# Changes to a minibinder against Cas2

The target is the CRISPR associated protein Cas2.

Target sequence: MANNLFVTYDLIKTKNYPAVYEAIKSLGVAVKVTESNWYVNSHYNSEQAAQIVHKVMDSDDKLIVVDATNNYAYWYNISPETSKYMQSVWYK

Starting binder sequence: SEALELLLRFIELAANEDATMKQVTIMMARAMNYYADLDEEDKDEELIKLFEEAKSAFFNVKNKEDFKKLKKAAKKFAKRLRKVMAKKAQ

Here is the predicted structure of the unmutated complex.
């Protein structure tokens, strides 16, 4: 069964968009929704997908992957304040 | 089958000695998707074991030694996959 993933990023330094786009497309059937947001129908969960995409990003690039099918999210380099807030309310 | 051929192609590209980590990431992600699409009859116990080892190695890469372990695991998986494909072609 495939998951409805939303992948959102903010590239900081190098901005290697071609590599990031290829990684997102490698997750499954992918369409670009907005300038920095993609929908992907994927076999991956949010953690796996985030790990795959972030491996081709710079270490400080921001990423969040939301699994709308299973109500999970996984993210990198979101501010401590925002991250703490999301963690405190997401699974209540 | 087409899924088996695509899986073999991408797992062997991921195992290539000259492949960068970014290339390996993309090739492994594609391979894992094609593996998920395989018919269950094609997934013998050894193939499943070797796939899980390669997948675990991929997600646990932190350094050059882990990267070498991933390429070794991908090669083992590819070798088994070739045997499965050869048997099916008979």
């Amino acid at each position: 069964m495939a998951n409805n993933l939303f992948v959102t990023y903010d590239l900081i330094k190098t901005k290697n968009y071609p590599a990031v786009y290829e990684a997102i497309k490698s997750l499954g059937v992918a369409v670009k929704v907005t300038e920095s947001n993609w929908y992907v129908n994927s076999h991956y969960n949010s953690e796996q997908a985030a790990q795959i995409v972030h491996k081709v990003m710079d270490s400080d690039d921001k990423l969040i992957v939301v699994d709308a099918t299973n109500n999970y999210a996984y993210w990198y380099n979101i501010s401590p304040e925002t991250s703490k807030y999301m963690q405190s309310v997401w699974y209540k | 089958s087409e899924a088996l051929e695509l899986l073999l192609r991408f797992i062997e590209l991921a195992a290539n000695e000259d492949a960068t980590m970014k290339q390996v990431t993309i090739m492994m992600a594609r391979a894992m998707n094609y593996y998920a699409d395989l018919d269950e009859e094609d997934k013998d116990e050894e193939l499943i074991k070797l796939f899980e080892e390669a997948k675990s190695a991929f997600f646990n890469v932190k350094n050059k030694e882990d990267f070498k372990k991933l390429k070794k695991a991908a090669k083992k998986f590819a070798k088994r996959l070739r045997k499965v494909m050869a048997k099916k072609a008979q």

All structures and binding outcomes here are predicted by computation, and none has been measured in an assay.

## I to L at position 26

The first mutant changes I to L at position 26, in the binder's second helix, and predicted binding is sharply reduced. Leucine rests against the target's E22 and A23, just as isoleucine does, but contacts farther along the helix suffer. Binder R30 leaves target S26, binder N33 loses its hydrogen bond to the backbone of target L27, and binder D37 loses its bond to target H43.

The two side chains are isomers, with isoleucine branching closer to the backbone. Moving the branch outward may shift how the helix sits, enough to disturb polar contacts several turns away. The starting design remains the baseline.

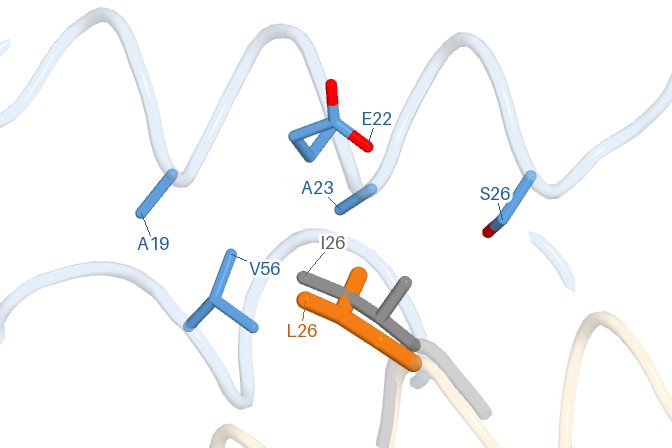
I to L at binder position 26 near target E22, A23 and S26, with the old side chain in gray, the new one in orange and target residues in blue. Each close-up shows one of several predicted models, with close polar atoms joined by dashes; only those that persist from model to model count as bonds in the text.

## K to F at position 22 and F to M at position 59

With K to F at position 22 in the second helix and F to M at position 59 in the third, the binder ranks far worse. In the baseline, binder K22 lies against target V56, and binder F59 covers target Q48, Q51 and I52. The mutant cannot be placed reliably on the target, so its contacts are unknown.

One change replaces a flexible, charged chain with a rigid ring, and the other gives up a ring for a flexible chain. Either could spoil the fit, and neither is kept.

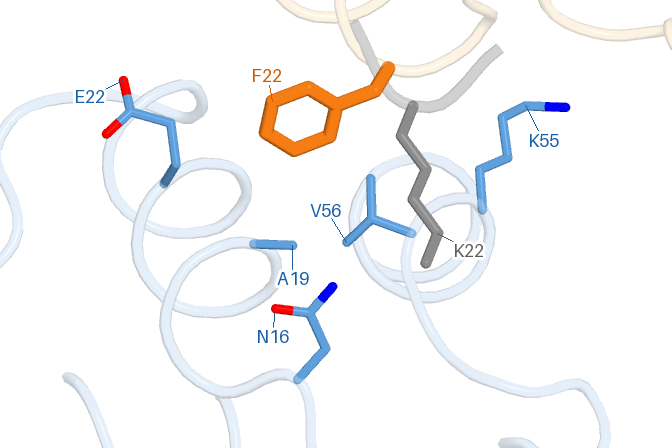
K to F at binder position 22, with the mutant laid onto the earlier design's pose near target A19, E22, K55 and V56.

## M to R at position 32

Changing M to R at position 32, in the second helix, is computed to be highly unfavorable. The binder's methionine lies against target Y44, a natural pairing of a pliable, sulfur-containing chain with an aromatic ring. With arginine, no dependable binding arrangement emerges. Arginine can associate with aromatic rings too, but here its larger, charged tip may be hard to fit without stripping away water. Methionine stays.

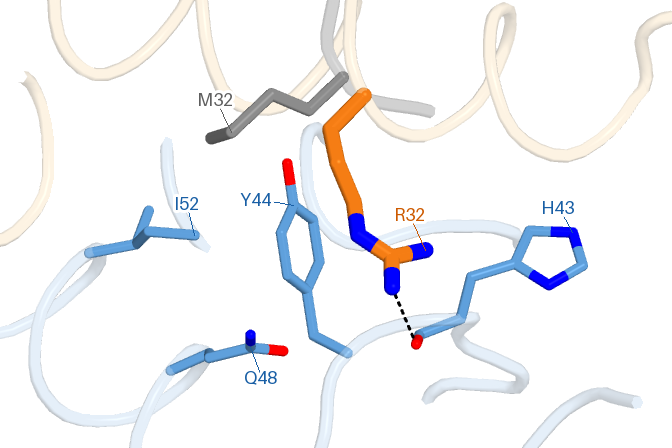
M to R at binder position 32, beside target H43, Y44, Q48 and I52.

## F to Y at position 59 and V to L at position 61

This mutant combines F to Y at position 59 with V to L at position 61, in the loop after the third helix. It underperforms the baseline in silico by a wide margin. Before the changes, binder F59 sits on target Q48, Q51 and I52, while binder V61 only grazes target K55. Afterward, the position of the binder is uncertain.

Tyrosine adds a hydroxyl that needs room and a polar partner, and leucine adds bulk to the loop. F59 is the more engaged residue and thus the likelier source of trouble, but the pair cannot be separated. Both changes are dropped.

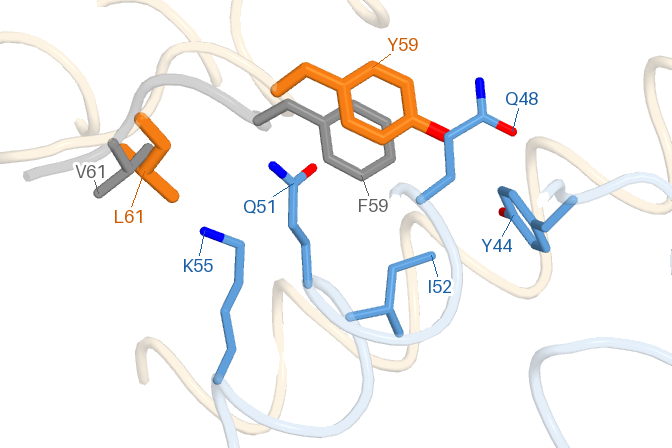
F to Y at binder position 59 and V to L at position 61, with target Q48, Q51, I52 and K55.

## A to S at position 29 and E to K at position 53

The binder ranks better with A to S at position 29, in the second helix, and E to K at position 53, in the third. Binder A29 touches target I52 and hydrogen bonds through its backbone to target Y44. Serine preserves all of this and adds hydrogen bonding to both the side chain and the backbone of target S26. Binder position 53 makes no lasting target contact as either residue.

A hydroxyl small enough to fit and well supplied with partners is a plausible source of the gain. The charge reversal at position 53 could also contribute, since neither change is tested alone. This mutant becomes the baseline.

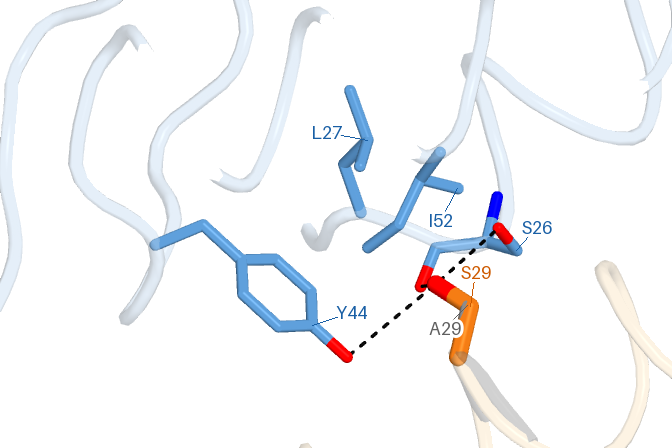
A to S at binder position 29, among target S26, L27, Y44 and I52.

## S to Y at position 29

A change of S to Y at position 29 is predicted to diminish binding greatly. The binder's serine sits among target S26, Y44 and I52, and the tyrosine version yields no trustworthy model of the complex. Both residues carry a hydroxyl, but tyrosine holds it at the far end of a ring. Since alanine and serine both fit here, the likely problem is lack of space. The baseline keeps S29.

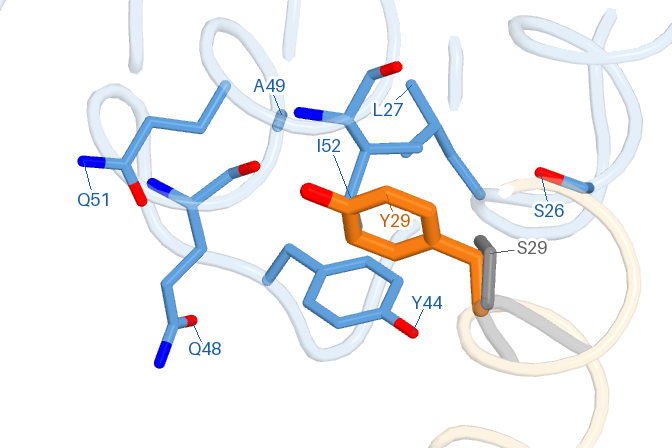
S to Y at binder position 29, with the mutant overlaid on the earlier design's pose near target S26, L27, Y44 and I52.

## S to L at position 29 and N to S at position 33

Predicted binding falls steeply when S to L at position 29 is paired with N to S at position 33, one helical turn away. In the baseline, binder S29 hydrogen bonds to target S26, and binder N33 to the backbone of target S26 and L27. The mutant has no well-defined placement.

Leucine brings bulk without a hydroxyl, and serine has less reach than asparagine. Together they probably undo this polar cluster, though their shares are unknown. Neither is carried forward.

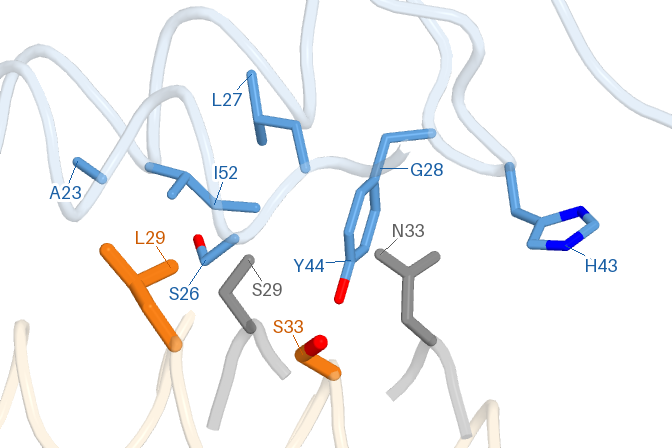
S to L at binder position 29 and N to S at position 33, near target S26, L27, G28 and Y44.

## F to L at position 59

On its own, F to L at position 59 ranks much worse than the baseline. Where phenylalanine presses against target Q48, Q51 and I52, leucine merely brushes Q48, Q51 and K55. The neighboring binder residue, F58, also loses its contact with target K55.

Hydrophobicity alone appears insufficient. A broad, flat ring can cover the glutamine side chains and reach the isoleucine, which the smaller leucine does not manage. F59 is retained.

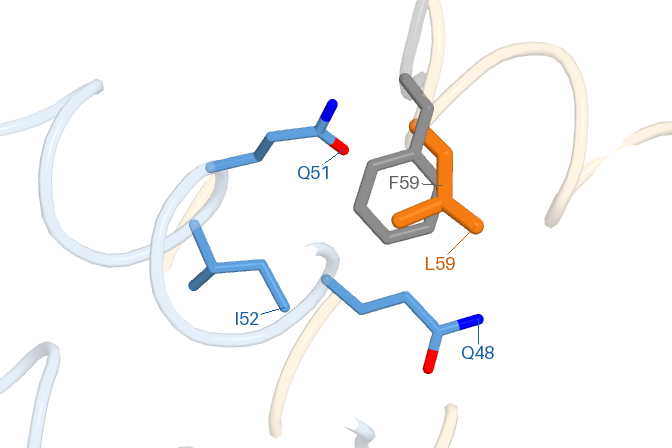
F to L at binder position 59, facing target Q48, Q51 and I52.

## R to A at position 30

The change of R to A at position 30, in the second helix, is computed to be strongly unfavorable. Binder R30 lies along target S26, which alanine hardly reaches. The arginine also forms a salt bridge with target E22 in the starting design, although that bridge is not evident in the present baseline. Lost surface contact, lost positive charge or both could account for the result. Arginine stays.

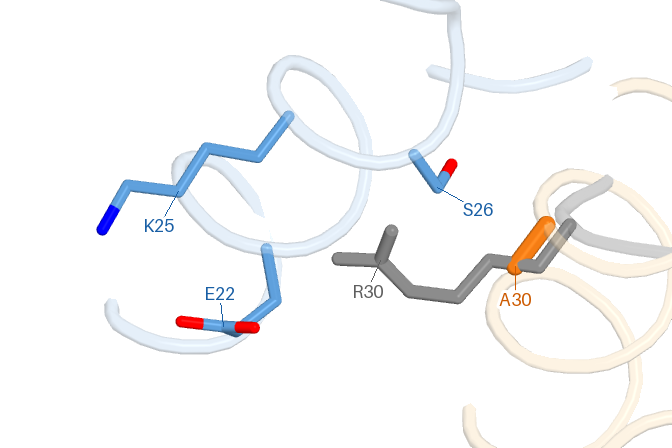
R to A at binder position 30, near target E22, K25 and S26.

## M to W at position 21

Predicted binding is essentially unchanged by M to W at position 21, in the second helix. Binder M21 touches target K55 in the baseline. Tryptophan maintains that contact and adds a hydrogen bond to the lysine's backbone. The position evidently has room for a large ring, but the new bond brings no clear benefit, perhaps because it only replaces a bond to water. The baseline keeps methionine.

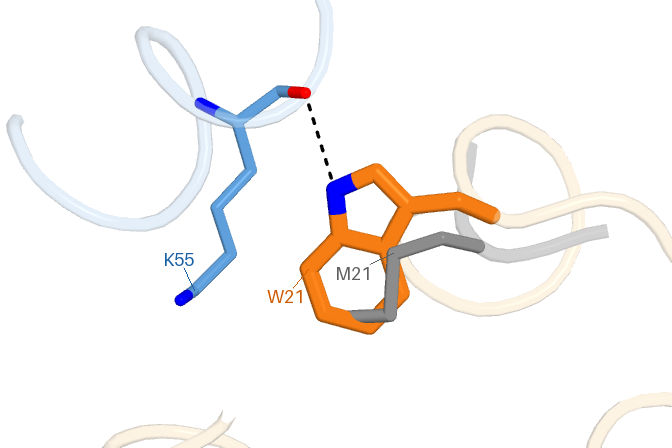
M to W at binder position 21, next to target K55.

## F to Y at position 58

With F to Y at position 58, in the third helix, the mutant underperforms in silico. Binder F58 lies against target I52 and K55. Tyrosine holds on to I52, but its packing against K55 gives way to a hydrogen bond from the binder's backbone. Binder M21 loses contact with K55 as well.

The hydrocarbon stem of a lysine is a useful nonpolar surface. The added hydroxyl may disturb how the binder fits around it, at a cost the new bond does not repay. Phenylalanine is kept.

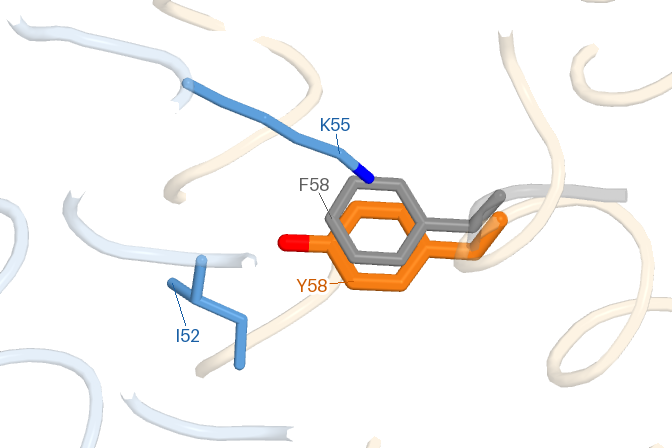
F to Y at binder position 58, beside target I52 and K55.

## R to M at position 30

Changing R to M at position 30 greatly reduces predicted binding. Methionine lies against target S26 as arginine does, so the contacts alone do not explain the loss. Taken with the alanine mutant, the result suggests that arginine's charged tip matters, possibly through attraction to nearby target E22. The baseline is unaltered.

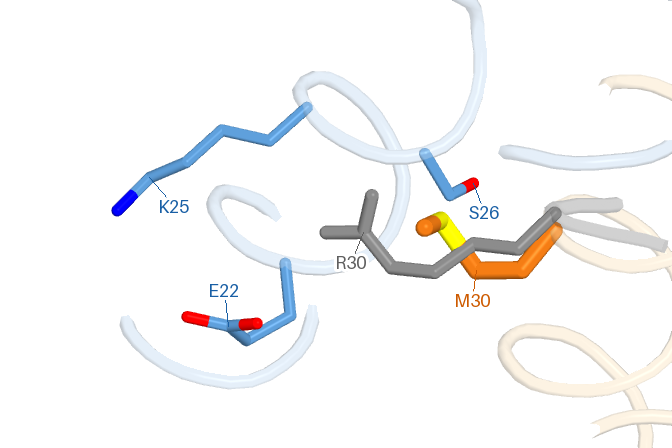
R to M at binder position 30, with target E22, K25 and S26.

## N to D at position 16

The mutant with N to D at position 16, in the loop between the first two helices, ranks about level with the baseline. Neither residue is in steady contact with the target. The change adds a negative charge while preserving shape, which this site seems to tolerate. It is not adopted.

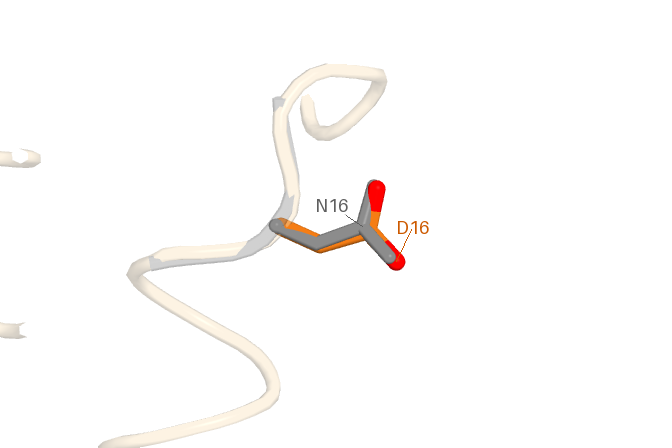
N to D at binder position 16, with no target residue close enough to be drawn.

## S to Y at position 29 and F to W at position 59

Together, S to Y at position 29 and F to W at position 59 are predicted to diminish binding severely. The changes enlarge binder residues that both touch target I52 in the baseline, and the resulting complex cannot be modelled with confidence. Tyrosine at position 29 causes a large loss by itself, so this mutant says little about tryptophan at position 59. Both are set aside.

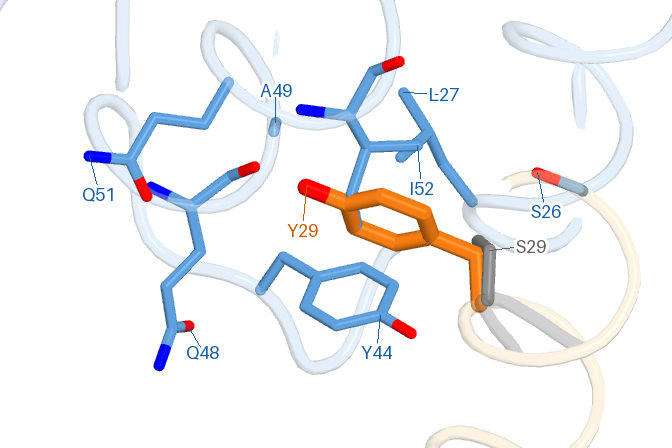
S to Y at binder position 29, with the double mutant laid onto the earlier design's pose near target S26, Y44, Q48 and I52.

## M to A at position 21 and D to E at position 37

Combining M to A at position 21 with D to E at position 37, both in the second helix, leaves predicted binding much as it was. Alanine gives up methionine's contact with target K55. Binder D37 hydrogen bonds to target H43, whereas the longer glutamate only skims it. Unless the changes offset each other, neither contact at these ends of the interface seems essential. The baseline stands.

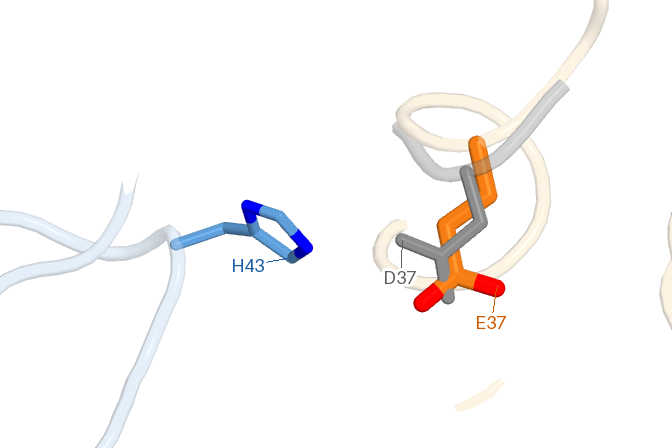
D to E at binder position 37, beside target H43.

## A to D at position 15

A change of A to D at position 15, in the first helix, is predicted to boost binding. Neither residue makes a persistent target contact, so there is no direct explanation. In the new model, binder R30 again forms its salt bridge with target E22, and binder N33 also rests against target Y44. The aspartate might act through long-range electrostatics or a small adjustment of the fold, but this is conjecture. The mutant becomes the baseline.

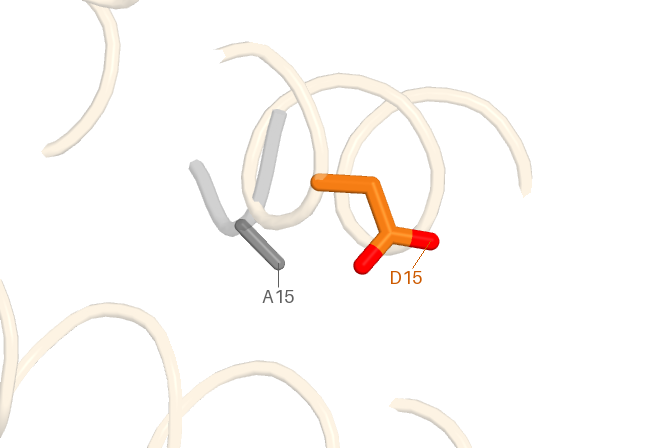
A to D at binder position 15, with the old binder laid onto the new pose and no target residue near enough to be drawn.

## R to M at position 30 and N to S at position 33

With R to M at position 30 and N to S at position 33, the binder ranks far worse. Methionine stays against target S26 but cannot form the salt bridge to target E22. Serine keeps a hydrogen bond to the backbone of target S26, while losing asparagine's bond to target L27 and its contact with target Y44.

The methionine change was already highly unfavorable in the previous baseline, so the cost of the serine remains uncertain. Neither change is kept.

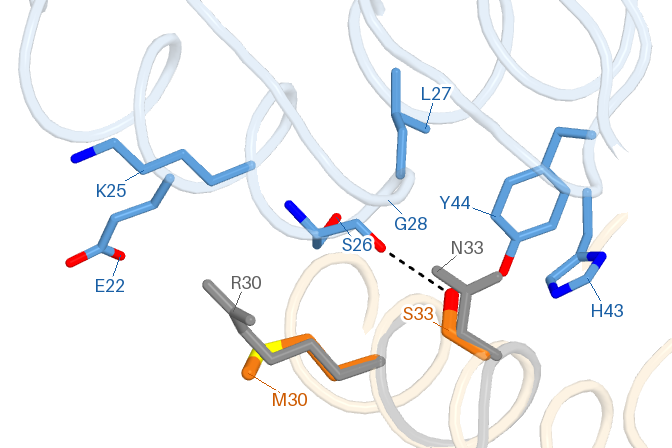
R to M at binder position 30 and N to S at position 33, near target E22, S26, L27 and Y44.

## The final design and what Cas2 favors

The best design carries A to D at position 15, A to S at position 29 and E to K at position 53. It ranks far better than the starting binder, and its interface is predicted with confidence.

Final binder sequence: SEALELLLRFIELADNEDATMKQVTIMMSRAMNYYADLDEEDKDEELIKLFEKAKSAFFNVKNKEDFKKLKKAAKKFAKRLRKVMAKKAQ

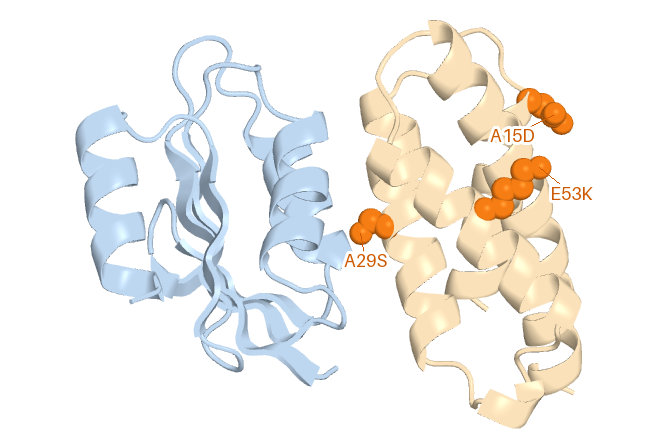
The whole final complex, with the target in pale blue, the binder in pale orange and the side chains that differ from the start as orange spheres.

The predictions favor a binder whose second and third helices cover a nonpolar patch and engage the polar groups beside it. Around target I52, K55 and V56, binder K22, T25, F58 and F59 supply the packing, with F59 extending over target Q48 and Q51. Phenylalanine is preferred to tyrosine at position 58 and to leucine at position 59. Isoleucine suits binder position 26, against target E22, and methionine suits position 32, against target Y44.

Near target S26, the predictions favor a small residue at binder position 29, with serine able to hydrogen bond, and arginine at position 30, within reach of target E22. Binder N33 bonds to the backbone of target S26 and L27, although its contribution is never isolated. Binder positions 16, 21 and 37 appear more permissive, and the aspartate at position 15 helps for reasons the contacts leave open.

The changes to avoid are bulk at position 29, loss of the arginine at position 30 and introduction of one at position 32. Even similar side chains at positions 26, 58 and 59 are computed to be unfavorable, and each of those single changes also costs contacts elsewhere in the interface.